# Substitutions in a minibinder against 3-deoxy-7-phosphoheptulonate synthase

Target, 3-deoxy-7-phosphoheptulonate synthase from Gammaproteobacteria: MSSGMSSAVGFKNGTDGGFMVAVNAMQSVSSPHRFLGINSDGQVSVVTTKGNPYAHVVLRGGSNGPNFDTVHVAQCETALKDGGVSSNIVIDCSHANSNKDPEVQPLVMKDITRQILEGNKSIVGVMLESNINAGSQAIPEDLSKLKYGVSVTDACMNWETTEHTLLEMTSKLRKVLPARFVSPEDQG

Starting binder: QKYFPIYIKISGGGLKKLKKMAKLLKFLAKKIRKELKYMKIYIINDDDDDDDVYKAFSEEEWKKFD

Predicted starting complex, target first:
Amino acid sequence: MSSGMSSAVGFKNGTDGGFMVAVNAMQSVSSPHRFLGINSDGQVSVVTTKGNPYAHVVLRGGSNGPNFDTVHVAQCETALKDGGVSSNIVIDCSHANSNKDPEVQPLVMKDITRQILEGNKSIVGVMLESNINAGSQAIPEDLSKLKYGVSVTDACMNWETTEHTLLEMTSKLRKVLPARFVSPEDQG
Amino acid sequence: QKYFPIYIKISGGGLKKLKKMAKLLKFLAKKIRKELKYMKIYIINDDDDDDDVYKAFSEEEWKKFD
Repeated sequence: MSSGMSSAVGFKNGTDGGFMVAVNAMQSVSSPHRFLGINSDGQVSVVTTKGNPYAHVVLRGGSNGPNFDTVHVAQCETALKDGGVSSNIVIDCSHANSNKDPEVQPLVMKDITRQILEGNKSIVGVMLESNINAGSQAIPEDLSKLKYGVSVTDACMNWETTEHTLLEMTSKLRKVLPARFVSPEDQG
Repeated sequence: QKYFPIYIKISGGGLKKLKKMAKLLKFLAKKIRKELKYMKIYIINDDDDDDDVYKAFSEEEWKKFD
């Protein structure tokens, strides 16, 4: 598979919601480097890059509160610019950005959509926590009592909400987003 | 760069639940591409919150759920 798509690499903000840990990580991968990572199996691996233009900061909020709003996004943009890296931001609608309430994720998504409609070009993607059924559950001693489609970790929004939220964003962005992917010569 | 990614974390489910969600997301992705071809859905594995790096399932890994 000599030219298949590679996975994007996202660096989370710090636990307090601060950006510098992620900015430093972005600087490290923006130039060709070799680094150690931990894969999904928990194993250390060597990753070789040619400078990854698809690396991004993931804003997920922190102990100081949410960081998805226009002011925090602008601060993150400044930090990335001062760090000499491309302004690529993915916003995670869950975690501290929803105060772990899955019903807040659609509201965060509406705010992200508004920021893009108003001209933001640094938000390059979004992240959601989703499952078949909403909420979360503790892992019972008798595993046959697990509720199907309900998270045993972070509380998630259900499928119907996920579908509606994504289709709504798509509909709102359909006339604005394509300009990001058309070359200047084609725009005309 | 070529797409506006939508990353979906499916928390706290076994492989059977992941297969169901992957199927639903594939149908939703078709609806989304019909309206706006630049949006692409990725499933991410984030079972370890200590990891500073998110990785999405590749197209090859998606095939394991069919």

All structures and binding changes here were computed from modelled interfaces, not measured.

## I6V

Basically, I6V pushed predicted binding nowhere. On the binder's first strand, valine touched target V126 and L166 just as isoleucine had. Both are hydrophobic and suit a strand, so the extra carbon seemed dispensable. The starting design remained the running best.

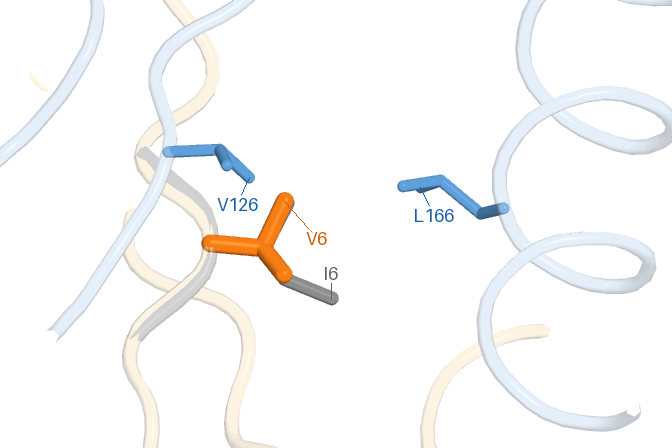
I6V beside target V126 and L166, with the old side chain gray, the new one orange and target residues blue. Only one of the repeated predictions is pictured each time, with dashes for its possible hydrogen bonds; only those that persist from model to model count as bonds in the text.

## K20R and L25M

All told, the K20R/L25M mutant was predicted to bind no differently. On the binder's first helix, arginine took over lysine's contact with target I132, and methionine took over leucine's with target W159. Each preserved the original chemistry, and neither was kept.

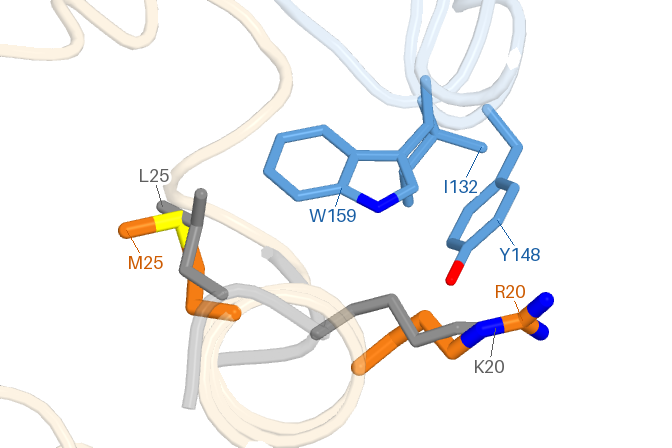
K20R and L25M with target I132, Y148 and W159.

## I10M and L36F

Carrying I10M and L36F, the binder was probably weaker than the running best, going by the prediction. Strand position 10 only grazed the target with either residue. In the loop after the binder's first helix, L36 had nestled against target T170, L173, R174, L177 and P178. Phenylalanine lost T170 and L173 while reaching F181, and neighboring binder E35 lost its contacts too. The ring may have fitted poorly, though I10M could also have been responsible. Both were dropped.

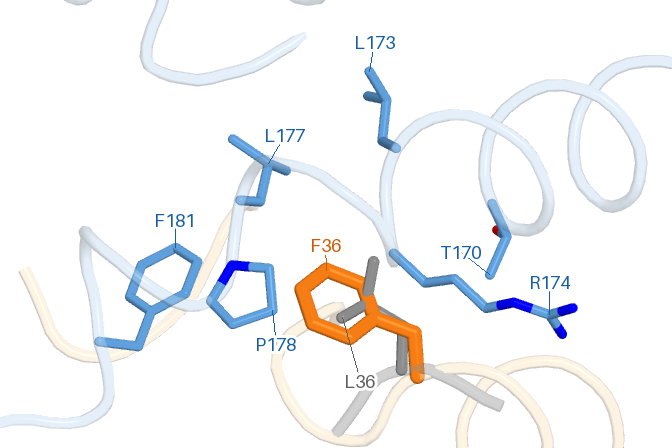
L36F with target T170, L173, R174, L177, P178 and F181.

## Q1E

Q1E was predicted to be neutral relative to the running best. The binder's N-terminal glutamine had rested against target Y54, whereas glutamate found no lasting partner. That contact apparently mattered little, and the substitution was not kept.

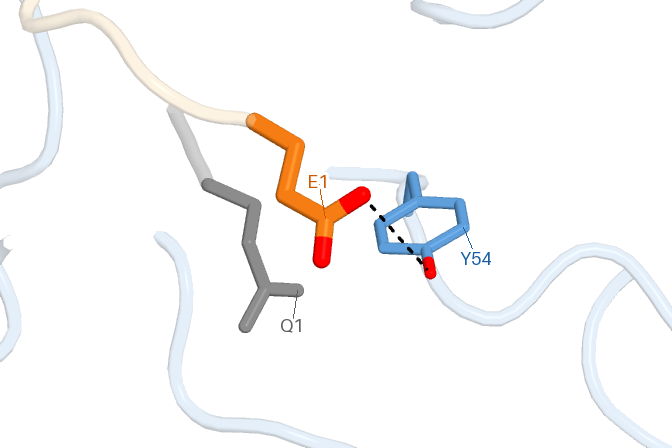
Q1E near target Y54.

## K17V

Carrying K17V, the binder was expected to attach more firmly. This position on its first helix met target Y148 with either side chain. A compact hydrophobic residue may suit that aromatic neighbor better than a flexible, charged one. Elsewhere, binder D48 gained a backbone hydrogen bond to target K12, and binder D49 no longer sat near the like-charged target D154. The local contacts alone did not explain the gain. This mutant became the running best.

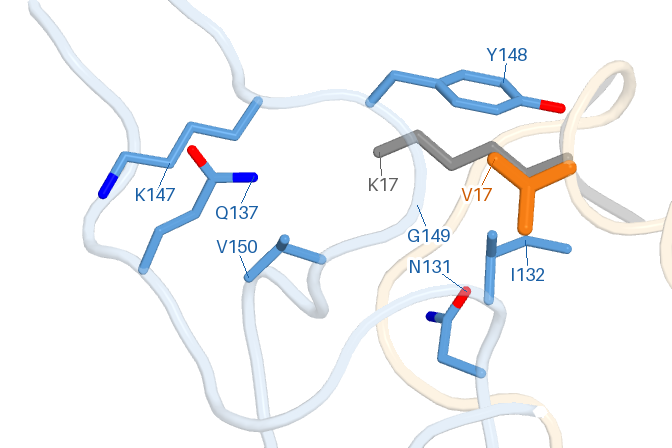
K17V with target Y148 and nearby residues including N131, I132 and K147.

## Q1L and K55Y

The Q1L/K55Y mutant showed no change in computed affinity. At the binder's N-terminus, leucine replaced a hydrogen bond to the target V124 backbone with nonpolar contacts to target Y54 and V124. Binder loop residue K55 had only brushed target A8, while tyrosine lay against target M5 and S7. The added contact brought no net benefit, so neither was kept.

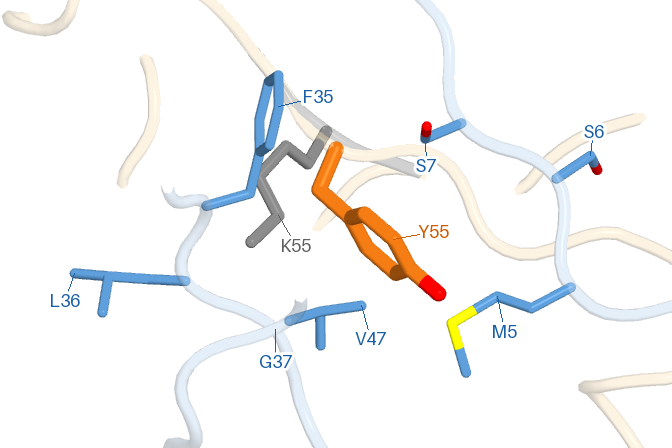
K55Y with target M5, S6, S7 and surrounding residues.

## F4S and E60D

Basically, F4S with E60D pushed predicted binding downward. On the binder's first strand, F4 had filled a hydrophobic patch of target I116, V124, G125, V126, M169 and L177. Small, polar serine hardly reached it, and the binder shifted position. E60, on the binder's second helix, had only skimmed target M5, and aspartate made no stable contact. Losing the ring was the likelier cause, although it was not tested alone. The pair was discarded.

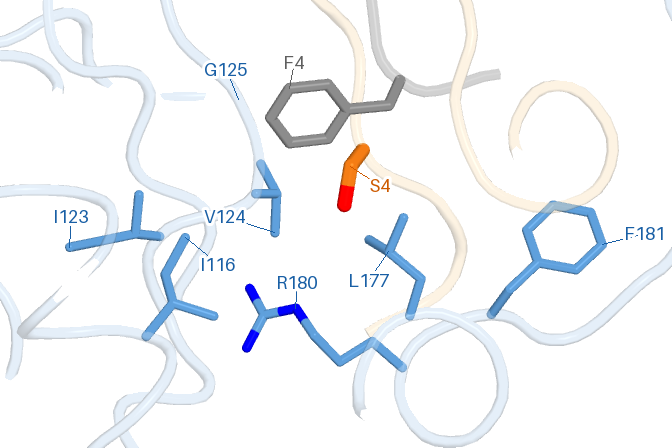
F4S with target residues including I116, V124, G125 and L177.

## Y7I and K9F

All told, the Y7I/K9F mutant bound no differently in the model. Isoleucine kept target M127 but lost tyrosine's contacts with A8 and V90. Phenylalanine gave up lysine's salt bridges to target E129 and D154, lying against M127 and E129 instead. Although the binder shifted, these strand positions kept their backbone hydrogen bonds to target V126, L128 and S130, which may explain the tolerance. Neither was kept.

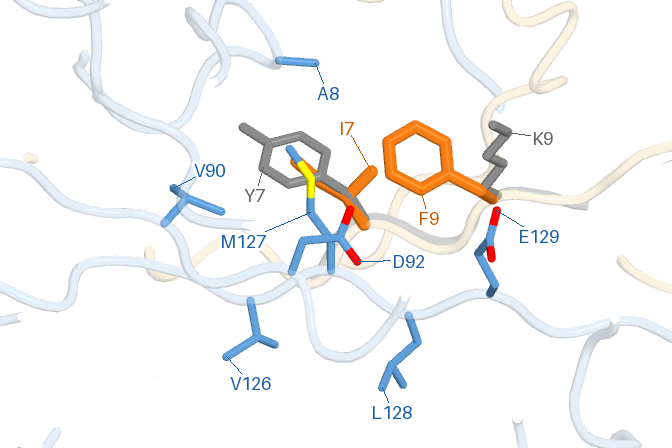
Y7I and K9F with target residues including V90, M127, L128 and E129.

## L25F and D52E

Carrying L25F and D52E, the binder was probably no different from the running best in predicted strength. On its first helix, phenylalanine retained leucine's contact with target W159 and added T162. Binder loop position 52 bonded to target K12 backbone to backbone, which either acidic residue could do. The running best stayed unchanged.

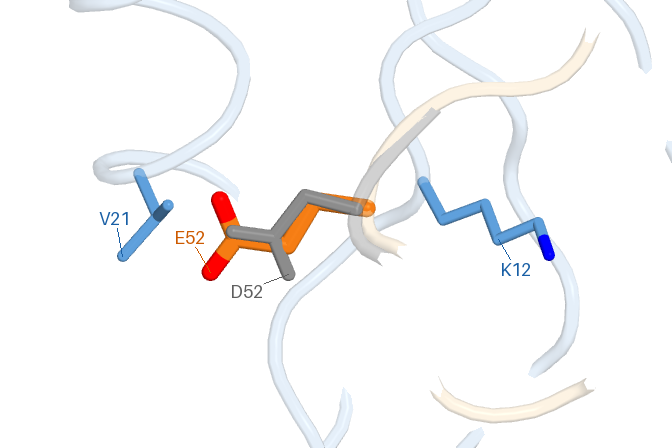
D52E with target K12 and V21.

## F4W and A56W

Together, F4W and A56W were likely neutral for predicted binding. W4 covered the same hydrophobic patch as phenylalanine, and also touched target I123 and hydrogen-bonded to its backbone. Binder loop position 56 went from slight contact to resting against target A8 and V9. The larger rings were accommodated without evident benefit and were not kept.

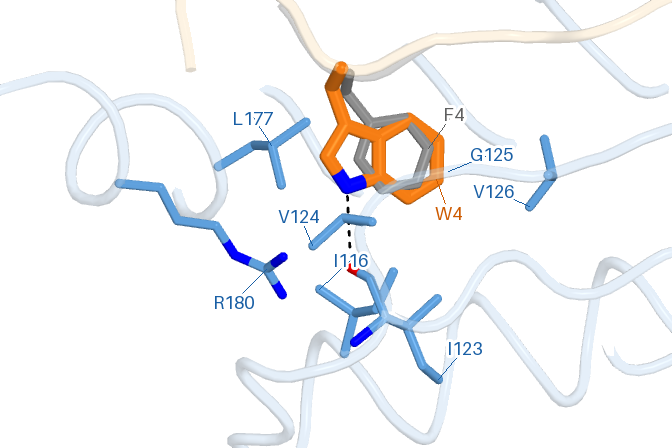
F4W with target residues including I116, I123, V124 and L177.

## Y7A and K55R

Carrying Y7A and K55R, the binder was predicted to attach with equal firmness. Alanine lost tyrosine's contacts with target A8 and V90, but retained M127 and the backbone bonds to V126 and L128. As with Y7I, strand pairing seemed more important than the ring. Arginine, like lysine, only grazed target A8. Neither went forward.

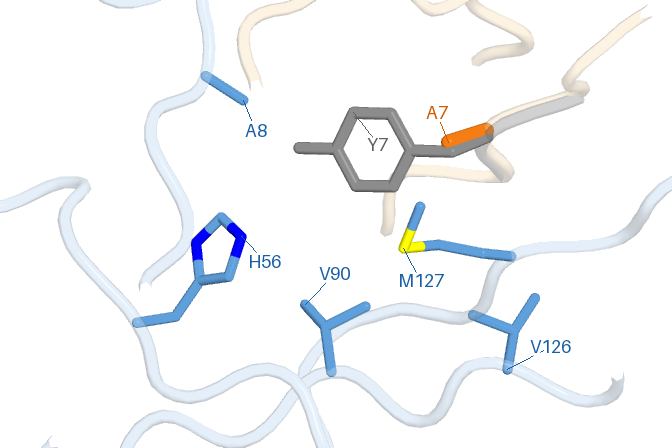
Y7A with target A8, H56, V90, V126 and M127.

## S58T

Mutant S58T showed no change in predicted affinity. Serine in this binder loop had lightly brushed target M5 and S6, and threonine brushed only S6. An extra methyl probably had little to act on here, and it was not kept.

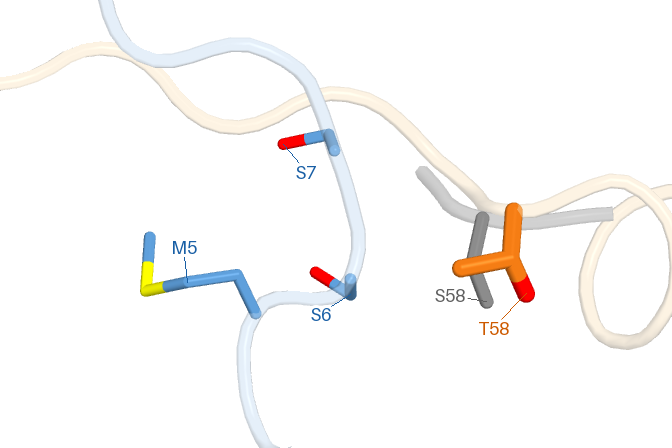
S58T near target M5, S6 and S7.

## F4M and D48E

Basically, F4M with D48E left predicted binding where it was. Methionine retained target I116, V124, G125 and L177 while losing V126 and M169. Alongside the serine and tryptophan mutants, this suggested that binder position 4 needed hydrophobic bulk but not necessarily a ring. In the binder's acidic loop, E48 lost aspartate's backbone hydrogen bond to target K12. Neither was adopted.

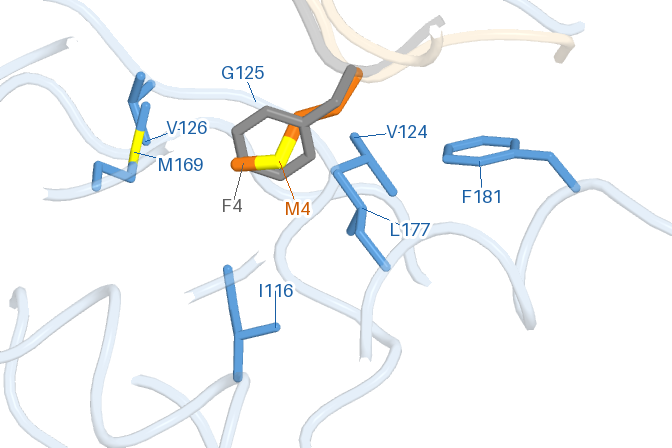
F4M with target residues including I116, V124, V126, M169 and L177.

## L36A

All told, the L36A mutant was predicted to bind no differently. Alanine gave up leucine's broad contact with the target helix, leaving only a faint touch on T170, while binder Y38 picked up target L177. Lost leucine contacts were therefore an unlikely explanation for the I10M/L36F result, leaving phenylalanine's bulk or I10M as suspects. Leucine stayed.

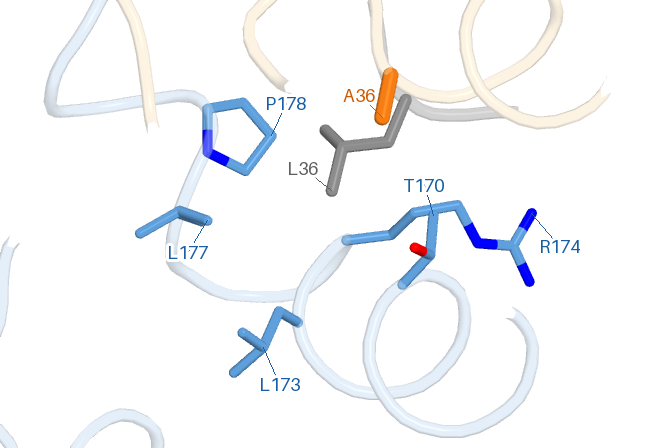
L36A with target T170, L173, R174, L177 and P178.

## P5D and S11K

Carrying P5D and S11K, the binder was probably stronger than the running best, according to the model. On its first strand, P5 had touched target G125 and formed a backbone bond with V126. Aspartate, which has the backbone NH that proline lacks, paired with both V124 and V126.

In the following binder loop, S11 had hydrogen-bonded to target E129, N131 and S151. Lysine kept the N131 bond, touched C156 and formed salt bridges with E129 and D154. Binder K9 also gained a salt bridge to target D92. Better strand pairing and charge matching were both plausible causes, and neither was isolated. This mutant, still carrying K17V, became the running best.

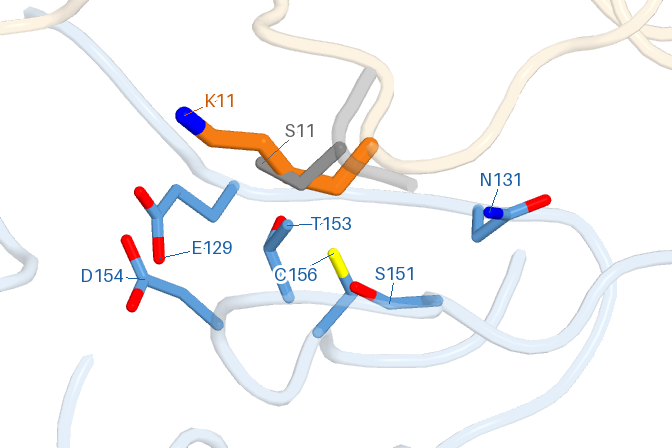
S11K with target E129, N131, S151, T153, D154 and C156.

## K2E

K2E was expected to be neutral relative to the running best. Near the binder's N-terminus, both lysine and glutamate only skimmed target F181, so reversing the charge probably had little to affect. It was not kept.

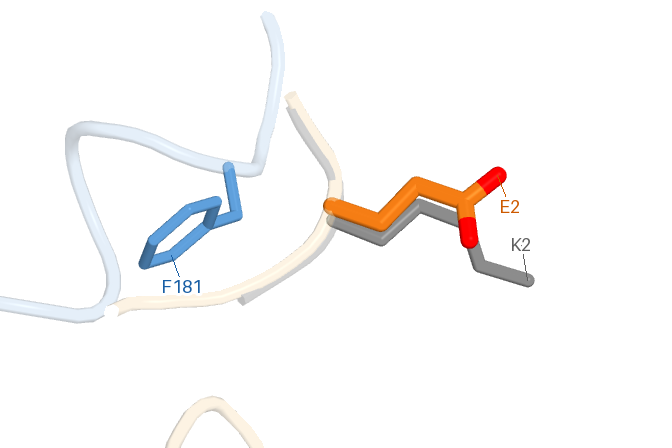
K2E near target F181.

## What the predictions favor

The best design overall carried P5D, S11K and K17V: QKYFDIYIKIKGGGLKVLKKMAKLLKFLAKKIRKELKYMKIYIINDDDDDDDVYKAFSEEEWKKFD

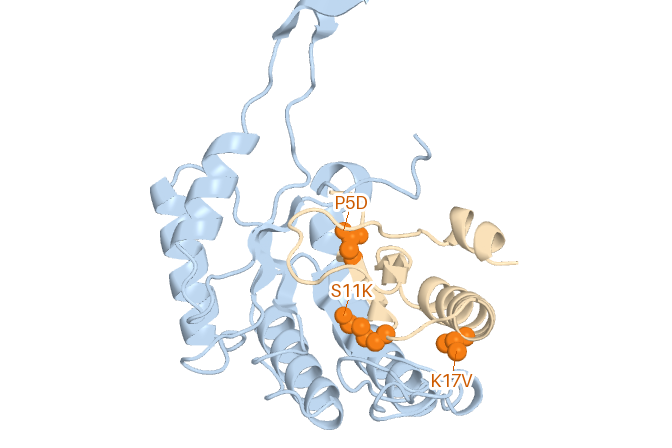
The final complex, with the target pale blue, the binder pale orange and side chains changed from the start as orange spheres.

The predictions favor a binder strand that pairs with the target backbone from V124 to S130, through binder positions 5, 7 and 9. A residue with a backbone NH appears useful at 5, while 7 and 9 tolerated quite different side chains. Position 4 seems to need a sizeable hydrophobic residue, with phenylalanine, tryptophan and methionine all serving. Lysine at 11 suits the acidic target residues E129 and D154, though its benefit was seen only alongside P5D.

On the binder's first helix, valine is favored over lysine at 17, beside target Y148. Hydrophobic M21, L24, L25 and L28 cover target W159, and K31 pairs with target E163, although of these only position 25 was varied.

The combinations to avoid are F4S with E60D and I10M with L36F, with the small polar residue at 4 a particular suspect. Extra contact from binder positions 1, 55 and 56 offered no predicted gain in the mutants tried.